# Binder changes against a Prevotellaceae HAD-superfamily hydrolase

The target is a HAD-superfamily hydrolase from Prevotellaceae.

Target sequence: MQTFLFDYGGTLDTSAIHWYYIFKQAYAKNPLTAHITDAQLRQAYVTGERTLASKRIIVPTDTFHDLLQKKVTIQVSALNEMQILGHIDASQCNSVIANISDYCNNIAYQTTQNSAQILKYLKQHYQLIMVSNFYGNLTTVLNEYKLISYFDDIIESAVVGVRKPDPQIWALGVKAAGTDNKSCIVVGDSYNKDIQPADSIGCQTIWFKGKEWQANNFDETLPTHVITSLSDIKKWY

Starting minibinder sequence: MITLTEEELNELLERFNGFFLIESDGDVIVIYENPDGEEVVKEFFGTNVDYEKAYEEAYQAAVDFVLELAAQ

In silico complex, binder last:
């Protein structure tokens, strides 16, 4: 039996669009933040990502909505420390945080519900296993977006102690599938984290090639298939 | 080993119409413009299972790359 090993971040939650650009859309739509330049927002975004990574702020029971509120709180605090937001009081600051995080959560919700269509289709005939670098709360996030029931197992880097691009995380996915490597089909948006490592251990691979964050000059003949929409998987399966 | 603050790395990358971003798992992406005017995306990773240490590894690799780029 063939098994699909799915990446989450950048694949199921954004359709191969980098999260920075989703935040950019949200900030551009809020009147209190619409004046922020791309460079200023990038600094706040990087501060948010670095702080989450270095301080282990995300706990296993956090939903993605909770994670977004924590992340946006750090971003808005950084922007405020740079004296970019003007004279906003605590109530306005909280309103900005809620507005930005709710916008991003709605996008994640809509995208995951669209992604569920291919998962529902594939689940009829194939085993599905999740393999992701994530904060340790991925089970909670999958339950939040009603995706948990599609997956027979979840291999999360923070839980198993192995992370992409180490091919061992994909080997753990193959072991969870209970089949051989060649019967496993990896779907992910990252050539270096998903496609090359999975190919190196003999898995089939489907590269979900995003527009802006894909490295140019990758060997596009290495993946079994290259797609620009998850529904393209139906062409072969 | 020469390292840079995030501000210093951004300032250096501006010379190439570039910037960096961090992935949610601590990996680092450098975006810059090559001499032909083409956008280049370069990814850097840490091997440590600890996200903070993985970020530190990826960040230093990105700094090393950008310093080498600037030296050309």
């Amino acid at each position: 039996m063939q098994t699909f090993l799915f990446d989450y971040g950048g694949t199921l939650d954004t359709s191969a669009i980098h999260w920075y650009y989703i935040f950019k859309q949200a900030y551009a739509k809020n009147p209190l933040t619409a004046h922020i330049t791309d460079a200023q927002l990038r600094q706040a975004y990087v501060t948010g990502e670095r702080t989450l990574a270095s301080k282990r702020i995300i706990v296993p029971t956090d939903t993605f909505h909770d994670l977004l509120q924590k992340k946006v709180t750090i971003q808005v605090s950084a922007l405020n420390e740079m004296q970019i937001l003007g004279h906003i009081d605590a109530s306005q600051c909280n309103s900005v945080i809620a507005n930005i995080s709710d916008y991003c959560n709605n996008i994640a919700y809509q995208t995951t519900q669209n992604s569920a269509q291919i998962l529902k289709y594939l689940k009829q005939h194939y085993q599905l296993i999740m393999v992701s670098n994530f904060y340790g709360n991925l089970t909670t996030v999958l339950n939040e977006y009603k995706l948990i029931s599609y997956f027979d197992d979840i291999i999360e880097s923070a839980v198993v102690g192995v992370r992409k691009p180490d091919p061992q995380i994909w080997a753990l996915g193959v072991k969870a599938a209970g089949t051989d490597n060649k019967s496993c089909i990896v779907v992910g948006d990252s050539y270096n984290k998903d496609i090359q490592p999975a190919d190196s251990i003999g898995c089939q691979t489907i590269w979900f090639k995003g527009k802006e964050w894909q490295a140019n000059n990758f060997d596009e003949t290495l993946p079994t298939h290259v797609i620009t929409s998850l529904s393209d998987i139906k062409k072969w399966y | 080993m020469i390292t840079l603050t995030e501000e210093e790395l951004n300032e250096l990358l501006e010379r190439f119409n570039g910037f960096f971003l961090i992935e949610s798992d601590g990996d680092v992406i450098v975006i810059y413009e090559n001499p032909d005017g083409e956008e280049v995306v370069k990814e850097f990773f840490g091997t440590n299972v600890d996200y903070e240490k993985a970020y530190e590894e990826a960040y230093q690799a990105a700094v090393d790359f950008v310093l080498e780029l600037a030296a050309q």

All structures and binding changes here are computed predictions, not measurements.

## Mutant 1

The binder changes E to D at position 23 in strand 1 and Y to L at position 51 in helix 2. E23 hydrogen-bonds to target H18, while Y51 only grazes target A53, Y135 and R163. Predicted engagement with the target intensifies, and this becomes the working design.

D23 forms a salt bridge with target K193, and L51 settles against target A53 and Y135. The smaller side chains may fit better, but either change could be responsible.

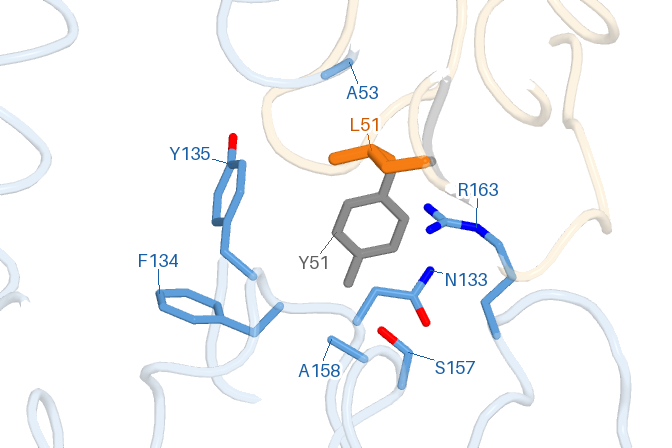
Y to L at position 51 near target A53, Y135 and R163, with the old side chain gray, the new one orange and target residues blue. Only one of the repeated predictions is pictured each time, with dashes for its possible hydrogen bonds; the description keeps to bonds found in a majority of the models.

## Mutant 2

The change is N to R at position 10 in helix 1, where the asparagine has no lasting target contact. The binder gains predicted affinity, and R10 joins the working design. The arginine lies against target Q43, probably thanks to its longer reach.

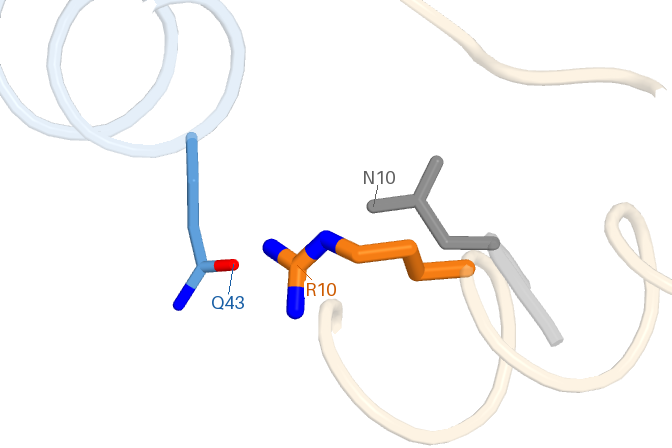
N to R at position 10, beside target Q43.

## Mutant 3

The change is V to N at position 49, a loop residue touching target G161. If it is applied, binding is expected to stay about flat, so the working design keeps V49. Asparagine also touches G161, suggesting that this contact does not need a hydrophobic side chain.

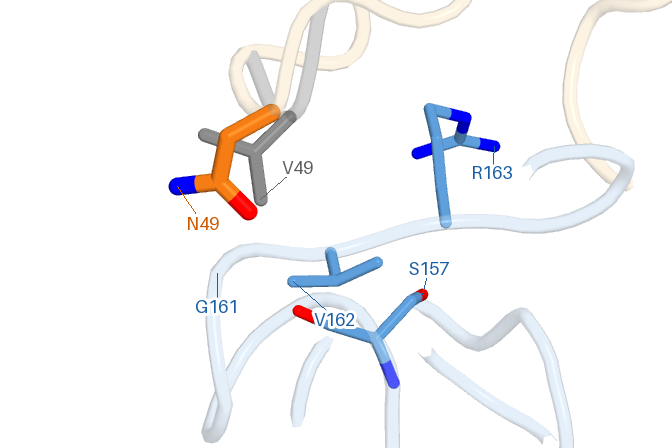
V to N at position 49, near target G161 and R163.

## Mutant 4

This mutant combines L to H at position 21, D to G at position 25 and V to A at position 41. On the strands, L21 touches target Y20, R42 and W213, and V41 also meets W213. Loop residue D25 contacts target N133, R163 and K193. Modelled engagement fades sharply, and the changes are dropped.

G25 keeps a backbone hydrogen bond to R163 but loses the K193 salt bridge. H21 hydrogen-bonds to R42 but leaves W213, as do binder F19 and I31, though A41 stays there. Lost charge pairing and lost hydrophobic cover may both contribute.

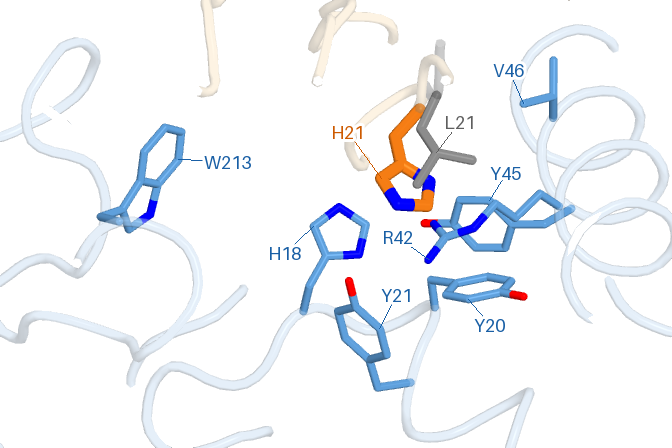
L to H at position 21, among target H18, Y20, R42 and W213.

## Mutant 5

The changes are F to E at position 19 in strand 1 and Y to F at position 55 in helix 2. F19 rests against target R42 and W213, and Y55 against target R50. The binder loses much of its predicted affinity, and neither change is kept.

E19 forms a salt bridge with R42, but gives up W213 and sits near the like charge of target D38. F55 still meets R50. Position 19 looks the likelier cause, although it is not tested alone.

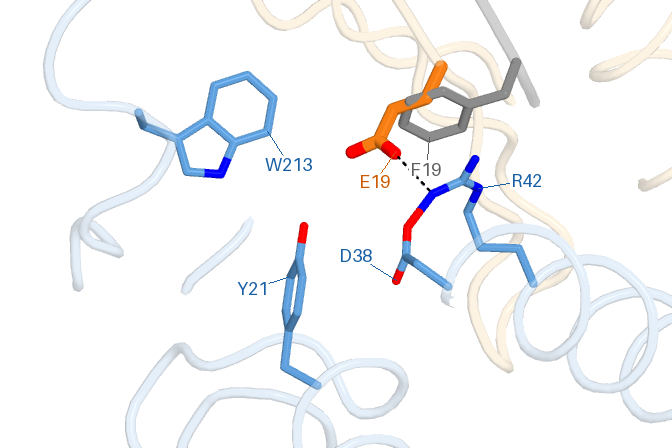
F to E at position 19, with target D38, R42 and W213.

## Mutant 6

Here F to D at position 19 accompanies V to N at position 49. F19 contacts target R42 and W213, and V49 contacts target G161. If both are applied, computed binding goes down steeply, so the working design stands.

D19 retains only R42, binder L21 also loses W213, and N49 merely brushes G161. Since N49 alone is about neutral, replacing the aromatic ring with a short acid probably does the damage.

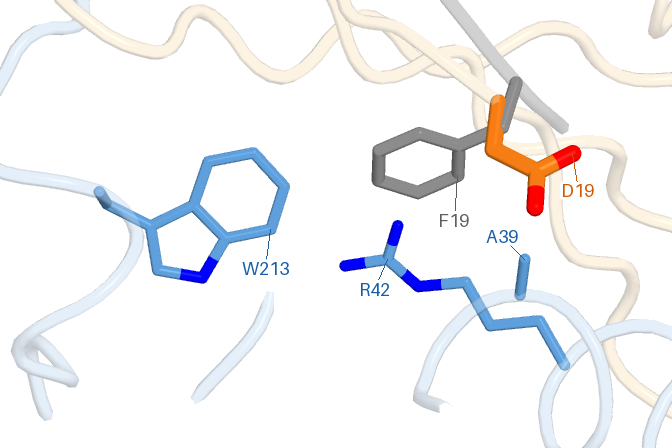
F to D at position 19, with target A39, R42 and W213.

## Mutant 7

D to E at position 23 restores the starting residue. In the working design, D23 hydrogen-bonds to target H18 and pairs with target K193. Engagement is predicted to fade, and D23 stays.

E23 keeps the H18 bond but loses the salt bridge. The charge is unchanged, so the extra methylene probably positions the carboxylate less well.

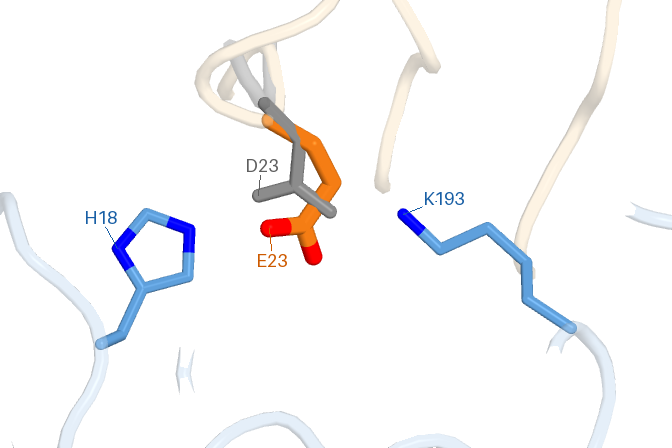
D to E at position 23, with target H18 and K193.

## Mutant 8

The changes are F to Y at position 19, S to R at position 24 and V to A at position 41. F19 touches target R42 and, like V41, target W213. Loop residue S24 makes a backbone hydrogen bond with target Y135. This variant loses modelled affinity and is set aside.

R24 gains a salt bridge with target D13 but approaches the positive charge of target K71. Neither Y19 nor A41 reaches W213. These costs may together outweigh the new pairing.

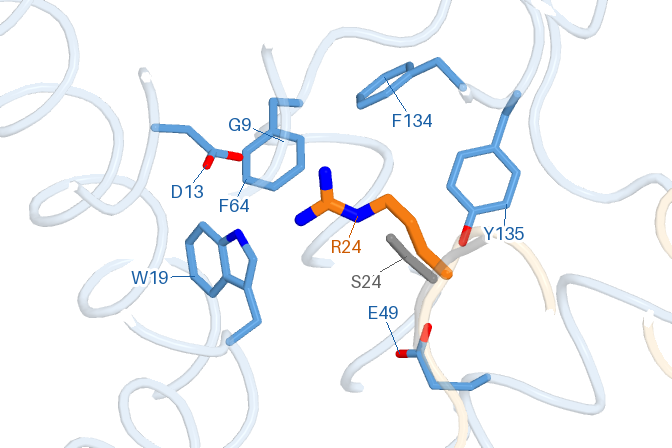
S to R at position 24, among target D13, E49, F134 and Y135.

## Mutant 9

This mutant pairs D to T at position 23 with D to S at position 25. Both aspartates form salt bridges with target K193. With these changes, binding is predicted to go far down, so both aspartates stay.

T23 makes only glancing contacts, and S25 keeps just the backbone bond to target R163. Neutral hydroxyls cannot balance the lysine's charge, which likely explains much of the loss.

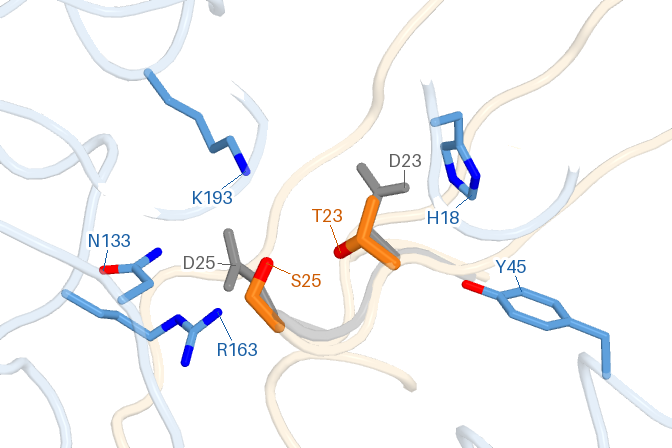
D to T at position 23 and D to S at position 25, near target H18, R163 and K193.

## Mutant 10

The changes are D to L at position 23, F to H at position 45 and E to Y at position 52. D23 engages target H18 and K193, loop residue F45 covers target P165, N192 and K193, and E52 in helix 2 meets target A53 and S54. Computed engagement fades greatly, and the mutant is discarded.

The binder cannot be placed reliably, so no new contacts explain the result. Disturbing both an acid and a ring beside K193 is one possible cause.

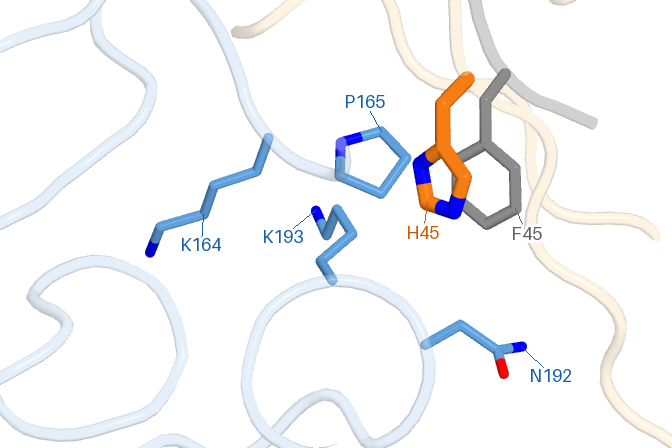
F to H at position 45, with target P165, N192 and K193.

## Mutant 11

This mutant carries L to E at position 21, S to N at position 24 and V to N at position 41. L21 lies against target Y20, R42 and W213, S24 against target Y135, and V41 against W213. The binder suffers a large loss of predicted affinity, and nothing is carried forward.

Its position on the target is again uncertain. Polar replacements plausibly suit the aromatic surface around W213 poorly, but there are no dependable contacts to confirm this.

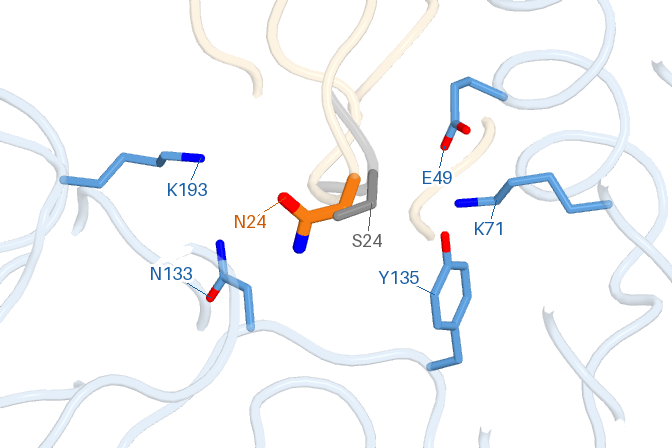
S to N at position 24, laid onto the earlier design's pose near target E49, N133 and Y135.

## Mutant 12

The change is L to F at position 9 in helix 1, which makes no consistent target contact. If it is made, modelled binding stays roughly flat, and L9 remains. The phenylalanine finds no stable partner on the target either, which probably explains the indifference.

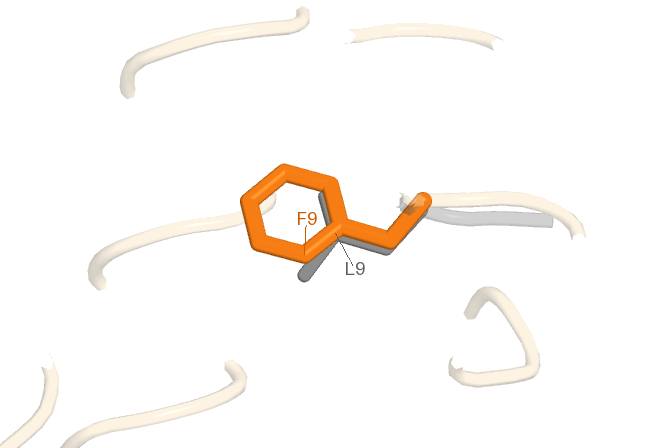
L to F at position 9, with no target residue close enough to draw.

## Mutant 13

The changes are S to D at position 24, L to Y at position 51 and Y to F at position 55. S24 touches target Y135, L51 touches target A53 and Y135, and Y55 touches target R50. Predicted engagement fades markedly, and the working design is unchanged.

D24 sits near target D13, where the acids may repel. Y51 and F55 keep their neighbours, but binder F19, L21 and I31 all lose target W213. The binder may shift, though no single change can be blamed.

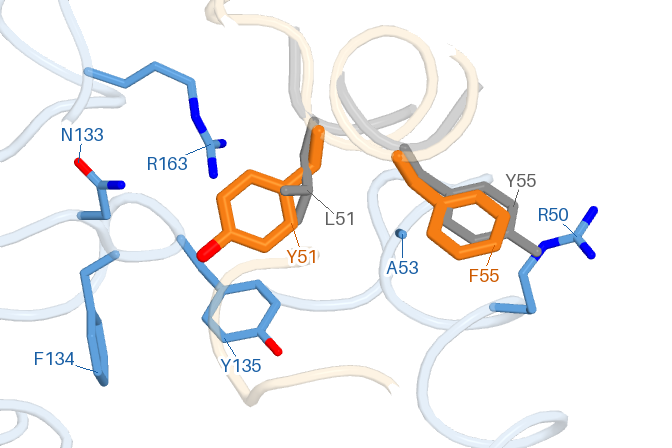
L to Y at position 51 and Y to F at position 55, near target R50, A53, Y135 and R163.

## Mutant 14

Here R to E at position 10 comes with D to E at position 50. R10 leans on target Q43, and loop residue D50 skims target R56. The variant loses a great deal of computed affinity and is not kept.

E10 forms a salt bridge with target R42, while E50 has no lasting contact. Binder F19, L21 and I31 again lose target W213, so the new pairing may come at the expense of hydrophobic contact.

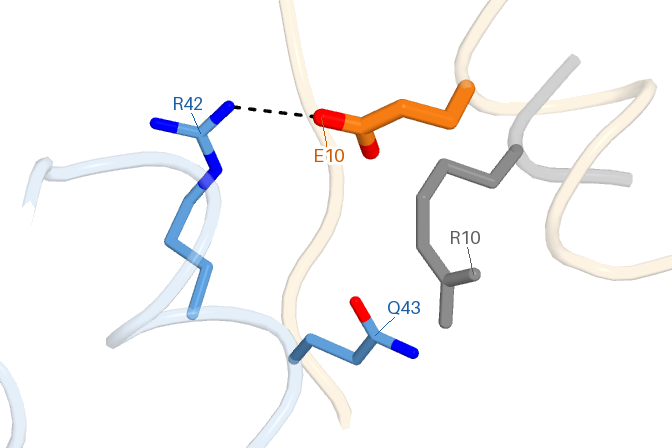
R to E at position 10, with target R42 and Q43.

## Mutant 15

The change is S to M at position 24, where serine sits against target Y135. If it is applied, binding is predicted to stay about level, and S24 is retained.

M24 preserves the backbone bond to Y135 and reaches target W19 and F64, while binder E52 loses its backbone bond to target A53. The site seems to have room for a larger neutral side chain, with gains and losses cancelling.

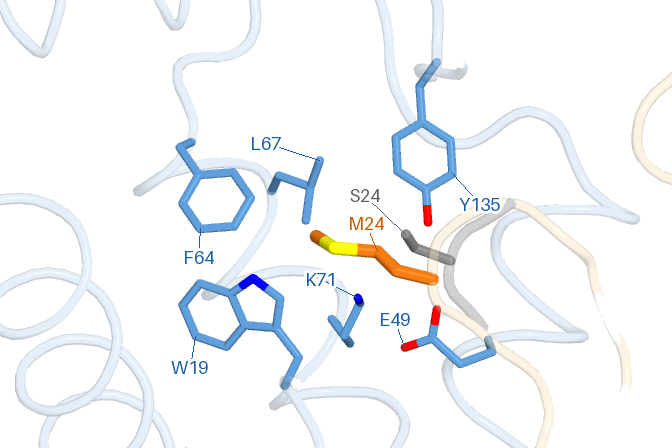
S to M at position 24, among target W19, F64 and Y135.

## Mutant 16

Strand 1 changes F to E at position 19 and I to R at position 22. F19 meets target R42 and W213, and I22 meets target V46, E49 and R50. Modelled engagement fades steeply, and both changes are dropped.

E19 again pairs with R42 and leaves W213. R22 loses V46 and E49 and brings a positive charge beside R50. Both sites probably prefer hydrophobic side chains.

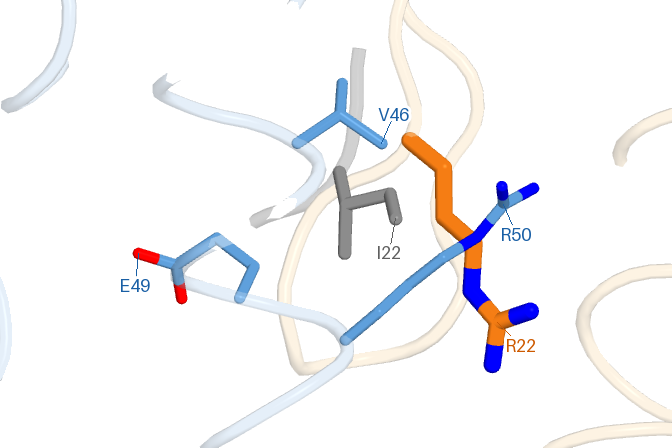
I to R at position 22, with target V46, E49 and R50.

## Mutant 17

The changes are I to V at position 22, V to N at position 49 and Y to Q at position 55. I22 contacts target V46, E49 and R50, V49 contacts target G161, and Y55 contacts R50. The binder gains predicted affinity, and this becomes the working design.

V22 keeps V46 and E49, and binder N49 keeps G161. Q55 stays against R50 and adds a hydrogen bond to the backbone of target E49. As N49 alone is about neutral, the gain probably comes from Q55, V22 or the combination.

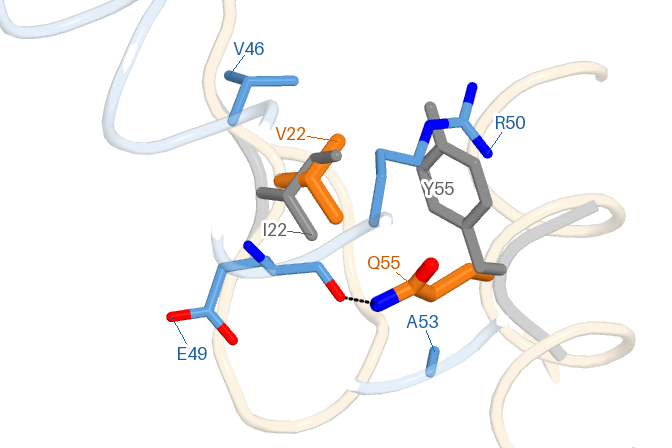
I to V at position 22 and Y to Q at position 55, with target V46, E49, R50 and A53.

## What the predictions favor

Mutant 17 is the best design overall, with a confidently modelled interface and far better predicted binding than the start. It carries D23 and L51 from mutant 1, R10 from mutant 2, and its own V22, N49 and Q55.

Final sequence: MITLTEEELRELLERFNGFFLVDSDGDVIVIYENPDGEEVVKEFFGTNNDLEKAQEEAYQAAVDFVLELAAQ

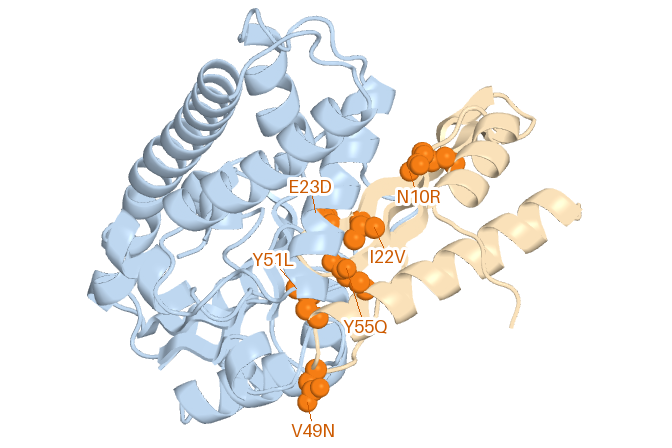
The final complex, with the target pale blue, the binder pale orange and side chains that differ from the start as orange spheres.

The predictions favor hydrophobic binder residues F19, L21, I31 and V41 around target W213, and a compact aliphatic residue at position 22 against target V46. Near target H18 and K193, they favor aspartates at binder positions 23 and 25, with F45 also against K193. In the final model, binder D25 and D27 supply the K193 salt bridges while D23 bonds to H18. Arginine at position 10 helps on its own, whereas L51 and Q55 are supported only as parts of combinations.

Binder positions 9, 24 and 49 tolerate the neutral replacements tried singly. The predictions disfavor glutamate at position 23 and combinations that remove the aspartates, put polar residues at 19 or 21, or place like charges beside target D13, D38, R50 or K71. In these mutants, a new salt bridge never makes up for changes that also cost contact with target W213.